The target was a histidine kinase from Chryseobacterium, represented by a sequence that may be a single domain of the protein. The binding site was a mostly helical surface combining aromatic and aliphatic side chains with charged ones. The binder was a 76-residue minibinder.

Target sequence: MDLTMKEDLQKAKDLIDNEQYELAIDVLNNLNELSSKDYSYKLLFLAYSYYKVEKYDLAIHIADILLQKNSNNEYASQLKYLAYCGLEDYDDALDEIINFLSNNKANLYKVTLEELLLDIKKGLINEENKTCKIKELAVQNNINL

Starting binder: MKRFEFARMIAERAKEYLKESSSNEYDFYDALKLIAKESADDDGDFPSISVSQIVFDAVIALALYDDDFFEFFENN

Folding the sequences together gives this model.
């Protein structure tokens, strides 16, 4: 194992802990020849850091790499959802959570489902096909309508 | 307090809540949701930061320092 790469990954974690996301991005982008595990953590922290600096398209791109590696990665799907909301691409945000939960259980997404149900009750989401799907997914995940 | 420090505090409180609960009816994500909602409830709604965002920040805070989280990530 390359101890310099392990130390640089820890440096990026410390930078994120201190909300120095632009510096974390620089460190993360210079990491090379990582194990499969460390590469997944690099991508998670890189996507998160891009999301926090409002570079939403970059965050989405990297989250998609994580989802190609593991389609069950709810953290990557949730980050992609949040980035779409940041772009105000709400149809794409809804498509992401609907597509993910069609094949996966909601854990992290339970909170998002509850928020979406409140938005639906307030009349803020008017796409009938998608609101019906959200209600179905909420019931399947034991969330009261 | 910085927003990420707030998120880390929520994550640690959720871990304590589960540890002290004898009923053990909540999983970790349910505890995160409960604590995040209580901490954001000064306004009654989530006016500038959604509970989803708060919970996600808390999960990332755990990923930085919890070796069990890294093992979970590899297995999922």
């Amino acid at each position: 194992m390359d101890l310099t790469m392990k130390e640089d990954l820890q440096k990026a974690k410390d930078l994120i802990d201190n909300e120095q996301y632009e510096l974390a991005i620089d460190v993360l982008n210079n990491l090379n020849e990582l194990s499969s595990k460390d590469y997944s953590y690099k991508l998670l922290f890189l996507a998160y850091s891009y999301y926090k600096v409002e570079k939403y398209d970059l965050a989405i791109h990297i989250a998609d790499i994580l989802l190609q590696k593991n389609s069950n990665n709810e953290y990557a799907s949730q980050l992609k959802y949040l980035a779409y909301c940041g772009l105000e691409d709400y149809d794409d945000a809804l498509d992401e959570i609907i597509n993910f939960l069609s094949n996966n259980k909601a854990n992290l997404y339970k909170v998002t489902l509850e928020e979406l149900l409140l938005d639906i009750k307030k009349g803020l989401i008017n796409e009938e096909n998608k609101t019906c799907k959200i209600k179905e997914l909420a019931v399947q995940n034991n969330i009261n309508l | 307090m910085k927003r990420f420090e707030f998120a880390r505090m929520i994550a640690e409180r959720a871990k304590e809540y589960l540890k002290e609960s004898s009923s053990n009816e909540y999983d970790f994500y349910d505890a995160l949701k409960l604590i995040a909602k209580e901490s954001a409830d000064d306004d009654g709604d989530f006016p500038s930061i959604s509970v989803s965002q708060i919970v996600f920040d808390a999960v990332i805070a755990l990923a930085l320092y919890d070796d069990d989280f890294f093992e979970f990530f590899e297995n999922n």

All structures and outcomes were computed predictions, untested by experiment. Each candidate was made from, and compared with, the best design so far, called the reference. Mutated residues belong to the binder, and the partners they contacted belong to the target.

## Candidate 1

In E5Y+R8D+L64Y+F73L, Glu5 had grazed Glu19 and Arg8 had formed a salt bridge with Asp17. Leu64, in helix 3, had rested against Lys13, Ile16, Asp17 and Phe45, and Phe73 against Ser40, Asn73 and Tyr75. With these mutations applied, predicted binding was reduced, and the reference stayed.

Tyr5 and Asp8 made no lasting contact, Tyr64 kept only Lys13, and Leu73 only Tyr75. Replacing a positive partner of the target's Asp17 with an acid plausibly hurt, as did the thinner packing, but neither effect was isolated.

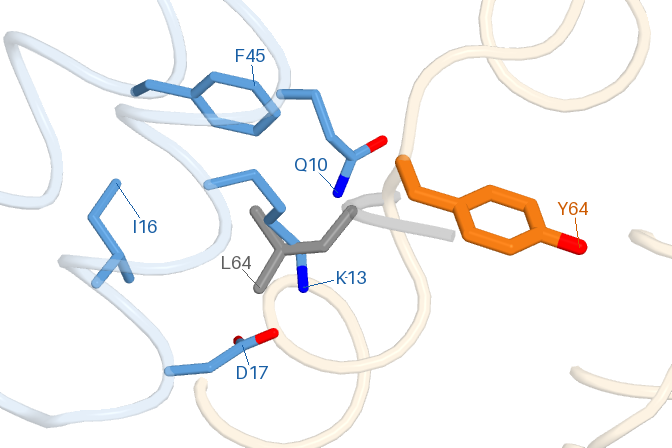
L64Y beside target Gln10, Lys13, Ile16, Asp17 and Phe45, with the old side chain gray, the new one orange and target residues blue. Here and below, any dashes link polar atoms that lie close in one sampled model; the description keeps to bonds found in a majority of the models.

## Candidate 2

E5N+V55S+F56Y+F69Y altered Glu5, near Glu19; Val55, which brushed Leu108 and Val111; and Phe69, which lay against Tyr75. Phe56, in helix 3, had sat among Tyr48, Tyr75, Gln78, Leu79, Leu82 and Leu108. The variant was predicted to be about as good a binder as the reference and was not retained.

Tyr56 kept those neighbors and hydrogen-bonded to the Tyr75 backbone. Ser55 settled against Val111, Tyr69 drew back from Tyr75, and Asn5 remained marginal. Small gains and losses may have canceled.

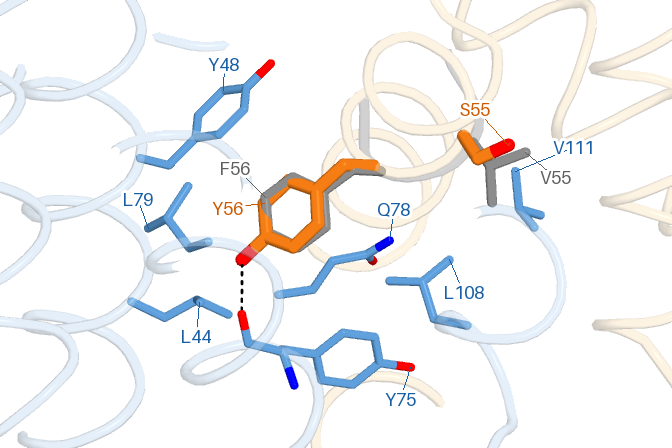
F56Y and V55S with target Leu44, Tyr48, Tyr75, Gln78, Leu79, Leu108 and Val111.

## Candidate 3

F56A+F69L removed two aromatic rings that had both contacted Tyr75, with Phe56 also reaching Tyr48, Leu82 and their neighbors. With both mutations present, the binder's hold was predicted to loosen, so the reference stood.

Ala56 made only a backbone hydrogen bond to Tyr75, and Leu69 had no stable partner. The binder's Tyr29 also lost its hydrogen bond to Tyr75. Stripping several contacts from around this target ring may have been costly, although neither mutation could be blamed individually.

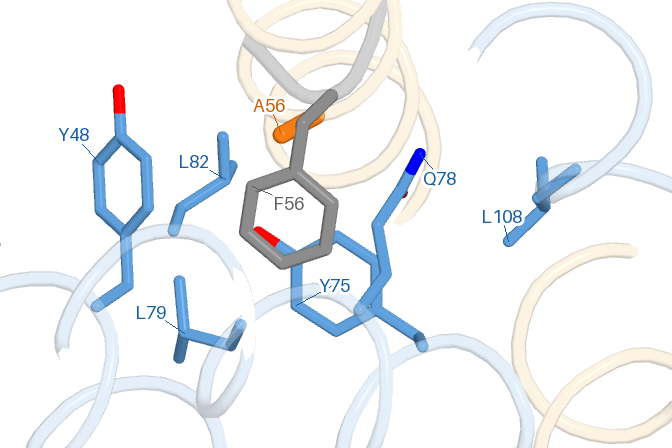
F56A with target Tyr48, Tyr75, Gln78, Leu79, Leu82 and Leu108.

## Candidate 4

Q53I replaced a helix 3 glutamine that had hydrogen-bonded to Tyr51. Computed affinity was similar to that of the reference, which was kept.

Ile53 only skimmed Tyr51 and Leu82. The hydrogen bond apparently contributed little, as often happens when water can satisfy the same polar groups.

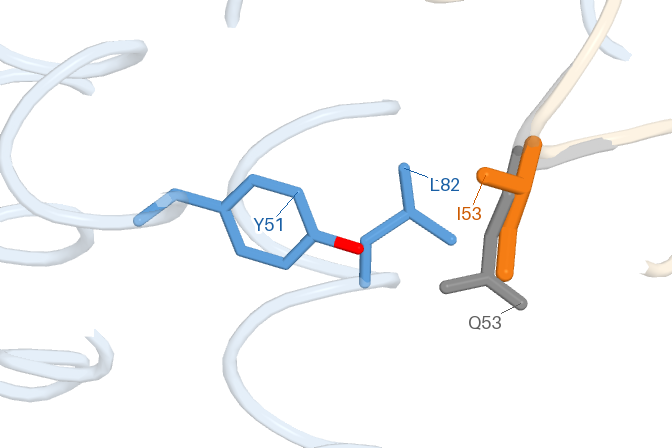
Q53I with target Tyr51 and Leu82.

## Candidate 5

Q53W+F56I+D57E+N76E changed Gln53, the partner of Tyr51; Phe56, in its largely hydrophobic niche; and Asn76, lightly touching Asn70 and Asn72. Asp57 had made a hydrogen bond to Tyr48 and a salt bridge with Lys52. With this set applied, predicted binding was greatly reduced, and the candidate was dropped.

The binder could not be placed reliably, so no new contacts could be read. A bulky tryptophan, a β-branched isoleucine and a longer acid together on helix 3 may have spoiled its fit, but the cause remained unresolved.

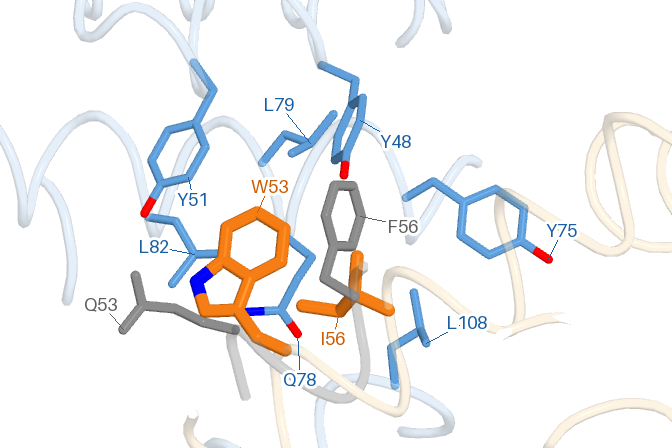
F56I and Q53W with target Tyr48, Tyr51, Tyr75, Gln78, Leu79, Leu82 and Leu108.

## Candidate 6

F72I exchanged a helix 4 ring that had leaned on Tyr75. The variant was modelled as an equally good binder, and the reference was unchanged.

Ile72 had no persistent target contact, suggesting that this aromatic contact was dispensable.

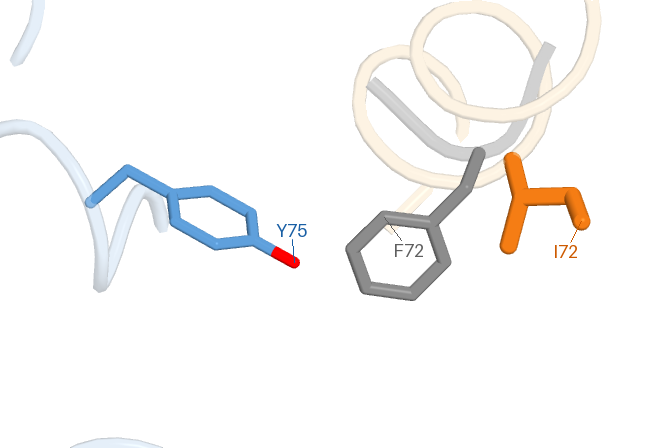
F72I with target Tyr75.

## Candidate 7

S50T added a methyl group to a loop serine just before helix 3, which had made only glancing contact with Glu115. With threonine present, the binder's hold was predicted to tighten, and this candidate became the reference.

Thr50 touched Glu115 just as lightly, while the binder's distant Phe70 gained contact with Ser40. The local contacts did not explain the gain. Threonine may have restricted the loop's flexibility.

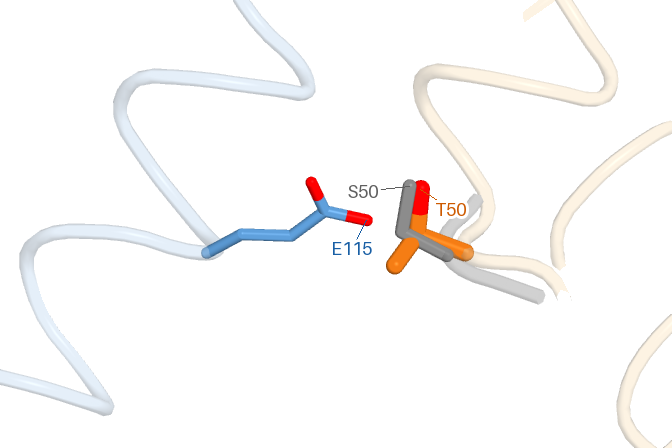
S50T with target Glu115.

## Candidate 8

F4Y added a hydroxyl to Phe4 in helix 1, which had nestled against Asp17, Glu19 and Tyr48 and made a backbone hydrogen bond to Glu19. Predicted affinity was lower than for the reference, and Phe4 was kept.

Tyr4 retained its Glu19 contacts but lost Asp17 and Tyr48. The hydroxyl probably fitted poorly in this space, displacing the ring.

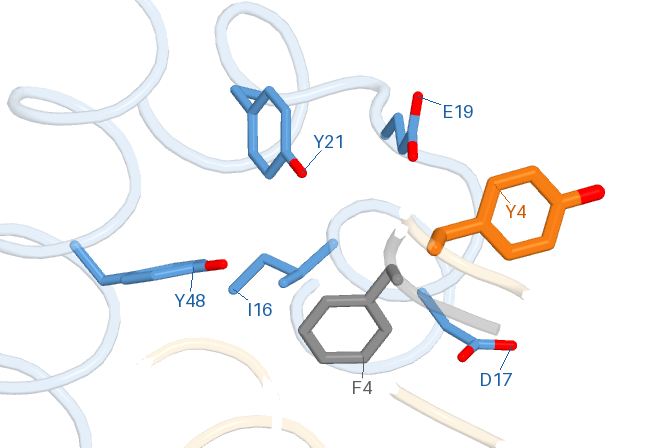
F4Y with target Ile16, Asp17, Glu19, Tyr21 and Tyr48.

## Candidate 9

F73Y made the same substitution in helix 4, where Phe73 had rested on Tyr75. With it applied, predicted binding was maintained, and the reference stayed.

Tyr73 only grazed Tyr75, while the binder's Val59 gained contact with Leu108. Close packing between these rings appeared unnecessary here.

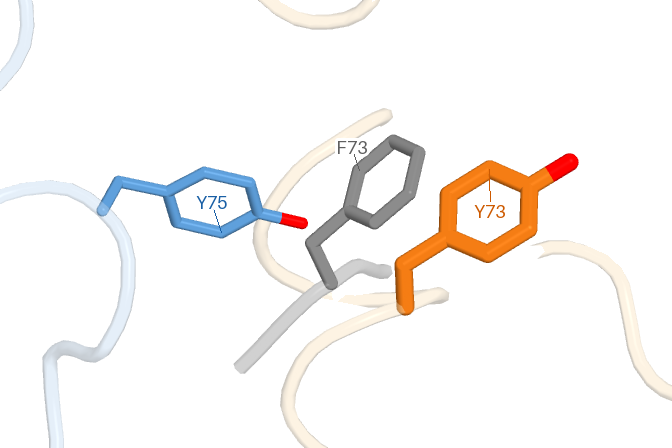
F73Y with target Tyr75.

## Candidate 10

I60M+A63I changed neighbors on one face of helix 3. Ile60 had contacted Leu44 and Tyr48, and Ala63 had contacted Phe45. The variant was predicted to be a better binder and replaced the reference.

Met60 reached Phe45 and Tyr75 as well as the earlier partners, and Ile63 added Leu44. A flexible methionine and a larger aliphatic neighbor probably covered this hydrophobic patch more fully, offsetting lost hydrogen bonds from the binder's Tyr29 and Ser52. Their separate contributions were unknown.

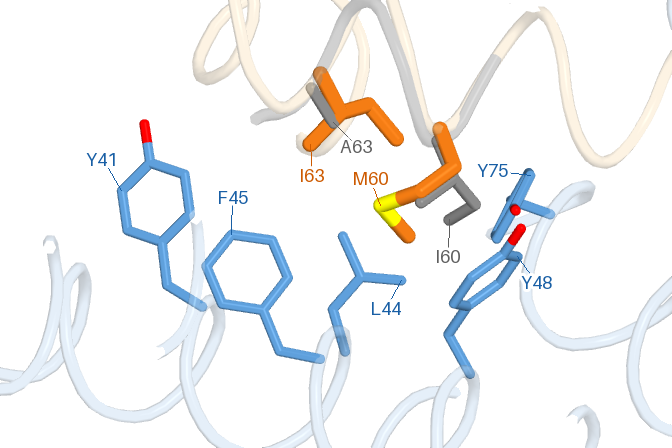
I60M and A63I with target Tyr41, Leu44, Phe45, Tyr48 and Tyr75.

## Candidate 11

In K37H+S48L+M60F+L64F, Lys37 had formed a salt bridge with Glu114, and loop residue Ser48 had touched Glu115 and hydrogen-bonded to Asp119. Met60 and Leu64 had covered the surface around Phe45. With these mutations present, the hold was predicted to loosen, and none was carried forward.

His37 scarcely reached Glu114, and Leu48 disengaged. Phe60 traded Tyr75 for Ile16, while Phe64 kept the leucine's partners. Nearby, the binder's Phe4 lost Asp17 and Tyr48, and its Arg8 lost the Asp17 salt bridge. Lost polar contacts, or crowding of helix 1 by the new rings, could each account for the decline.

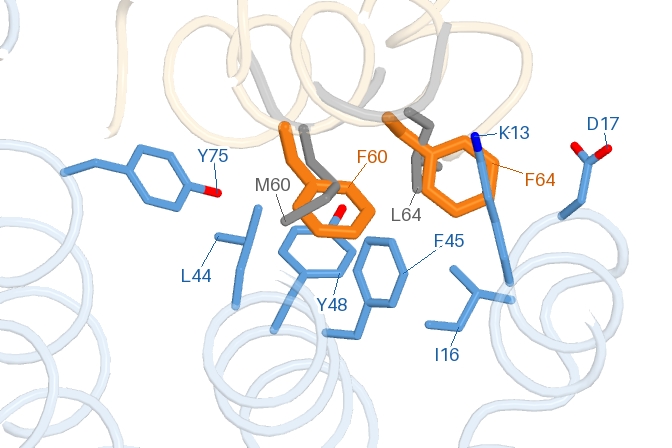
L64F and M60F with target Lys13, Ile16, Asp17, Leu44, Phe45, Tyr48 and Tyr75.

## Candidate 12

In K2T+K33E+F56A+N75P, Lys2 had brushed Asn18 and Glu19, and Lys33 had lain along Lys110 and Val111 while pairing with Glu114. Phe56 had contacted Tyr48, Tyr51, Tyr75, Leu79 and Leu82, and Asn75 had lacked a regular partner. Computed affinity was higher, making this the new reference.

Thr2 hydrogen-bonded to Glu19, Pro75 grazed Asn70, and the binder's Asp67 gained a salt bridge with Lys37. However, Glu33 lay near the like-charged Glu114, and Ala56 kept only its backbone bond to Tyr75, so the contacts explained the gain incompletely. F56A had also appeared in candidate 3. Here the larger Met60 and Ile63, or the retained Phe69, may have made its ring expendable.

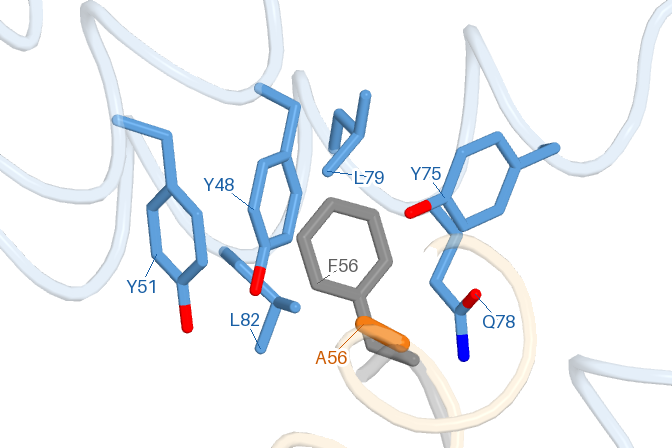
F56A with target Tyr48, Tyr51, Tyr75, Gln78, Leu79 and Leu82.

## Candidate 13

Y29F+Y65Q changed Tyr29 in helix 2, which had rested against Asn107 and Leu108, and loop residue Tyr65, which had hydrogen-bonded to Asp14 and Asp17. With both applied, predicted binding was maintained, and the reference was kept.

Phe29 preserved the packing, whereas Gln65 lost hold of the target. The binder's Phe46 gained Tyr90, Asp119 and Leu124, which may have compensated.

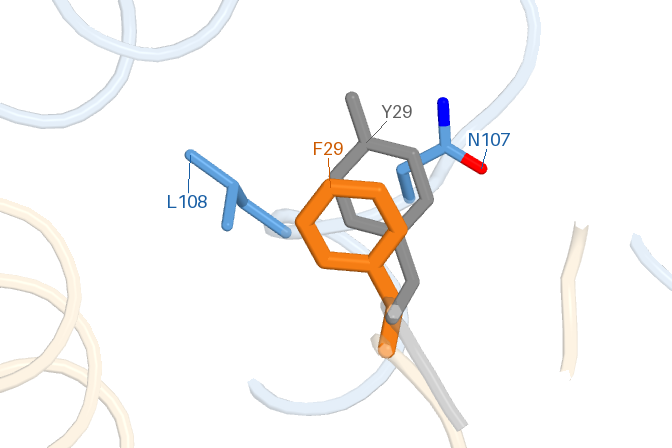
Y29F with target Asn107 and Leu108.

## Candidate 14

In R8K+N76Q, Arg8 had formed the helix 1 salt bridge with Asp17, and the terminal Asn76 had made no consistent contact. The variant was modelled as a better binder and became the reference.

Lys8 preserved the salt bridge, and Gln76 lightly touched Asn70. Lysine thus appeared able to supply the charge, but these modest differences did not explain the improvement.

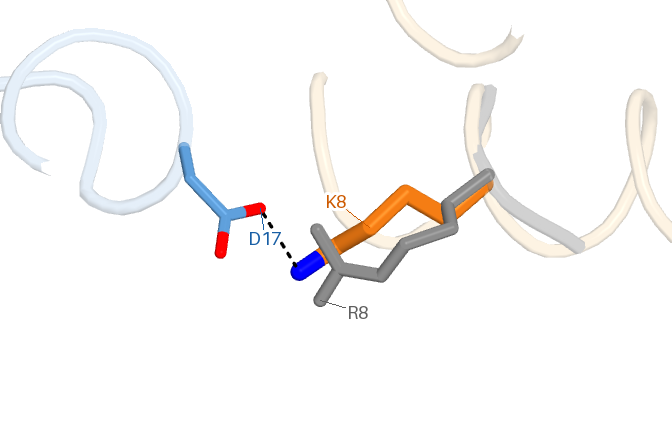
R8K with target Asp17.

## Candidate 15

D66S replaced an aspartate in the loop between helices 3 and 4 that had no stable target contact. With serine present, the hold was predicted to loosen sharply, and Asp66 was kept.

Ser66 only brushed Tyr41. The binder's adjacent Tyr65 lost its packing and hydrogen bond with Asp17, and its Phe4 lost the backbone bond to Glu19. Aspartates often stabilize turns and helix starts, so Asp66 may have organized this part of the binder.

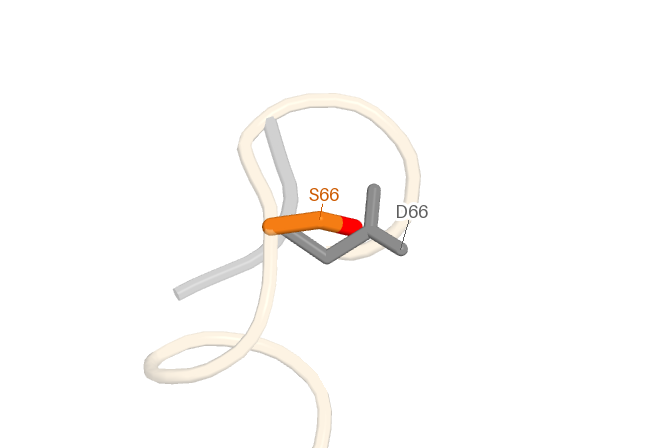
D66S, with no target residue close enough to be drawn.

## Candidate 16

S52T enlarged a serine near the start of helix 3 that had hydrogen-bonded to Thr112 and Glu115. Predicted affinity was lower, and the reference stood.

Thr52 kept those bonds and added contact with Gln78 and Leu82, but the binder's Phe4 lost its backbone bond to Glu19. The methyl group may have shifted the binder, so more contact did not mean a better fit.

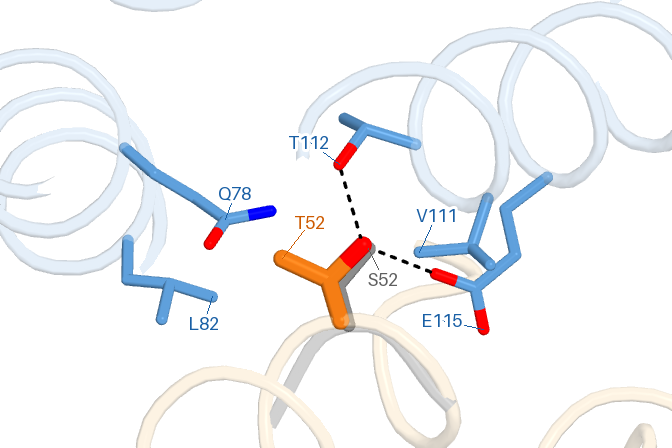
S52T with target Gln78, Leu82, Val111, Thr112 and Glu115.

## The resulting design

Candidate 14 was the best overall, carrying K2T+R8K+K33E+S50T+F56A+I60M+A63I+N75P+N76Q. It was predicted to bind far better than the starting design, with a confidently modelled interface.

Final binder: MTRFEFAKMIAERAKEYLKESSSNEYDFYDALELIAKESADDDGDFPSITVSQIVADAVMALILYDDDFFEFFEPQ

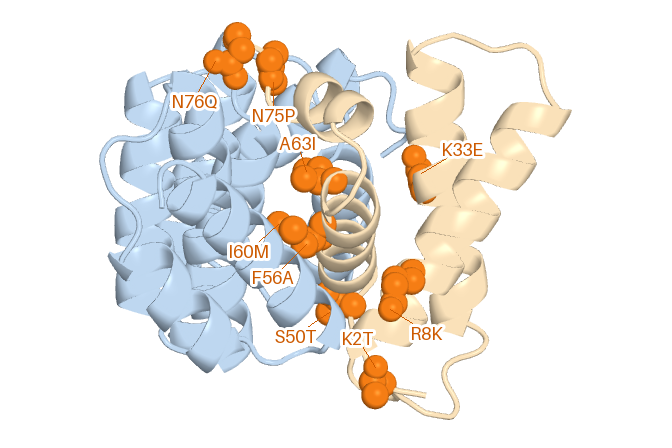
The whole final complex, with the target pale blue, the binder pale orange and side chains that differ from the start as orange spheres.

## What the predictions favored

The predictions favored a hydrophobic face on helix 3, with binder Met60, Ile63 and Leu64 covering the target's Ile16, Leu44, Phe45 and Tyr48. Candidates with aromatic rings at position 60 or 64 fared worse, though always alongside other mutations. A ring at position 56 was not essential in the final setting.

Around this center, they favored phenylalanine over tyrosine at binder position 4, a positive residue at position 8 facing the target's Asp17, and a small serine at position 52 bonding to its Thr112 and Glu115. The binder's Asp57 and Lys37 kept salt bridges with the target's Lys52 and Glu114, although neither was tested alone. Single substitutions at binder positions 53, 72 and 73 made little difference.

Loop residues mattered despite having little contact with the target: threonine was favored at binder position 50, and aspartate strongly so at 66. The clearest changes to avoid were replacing Asp66 with serine, adding bulk at position 4 or 52, and remodeling positions 53, 56 and 57 together as in candidate 5.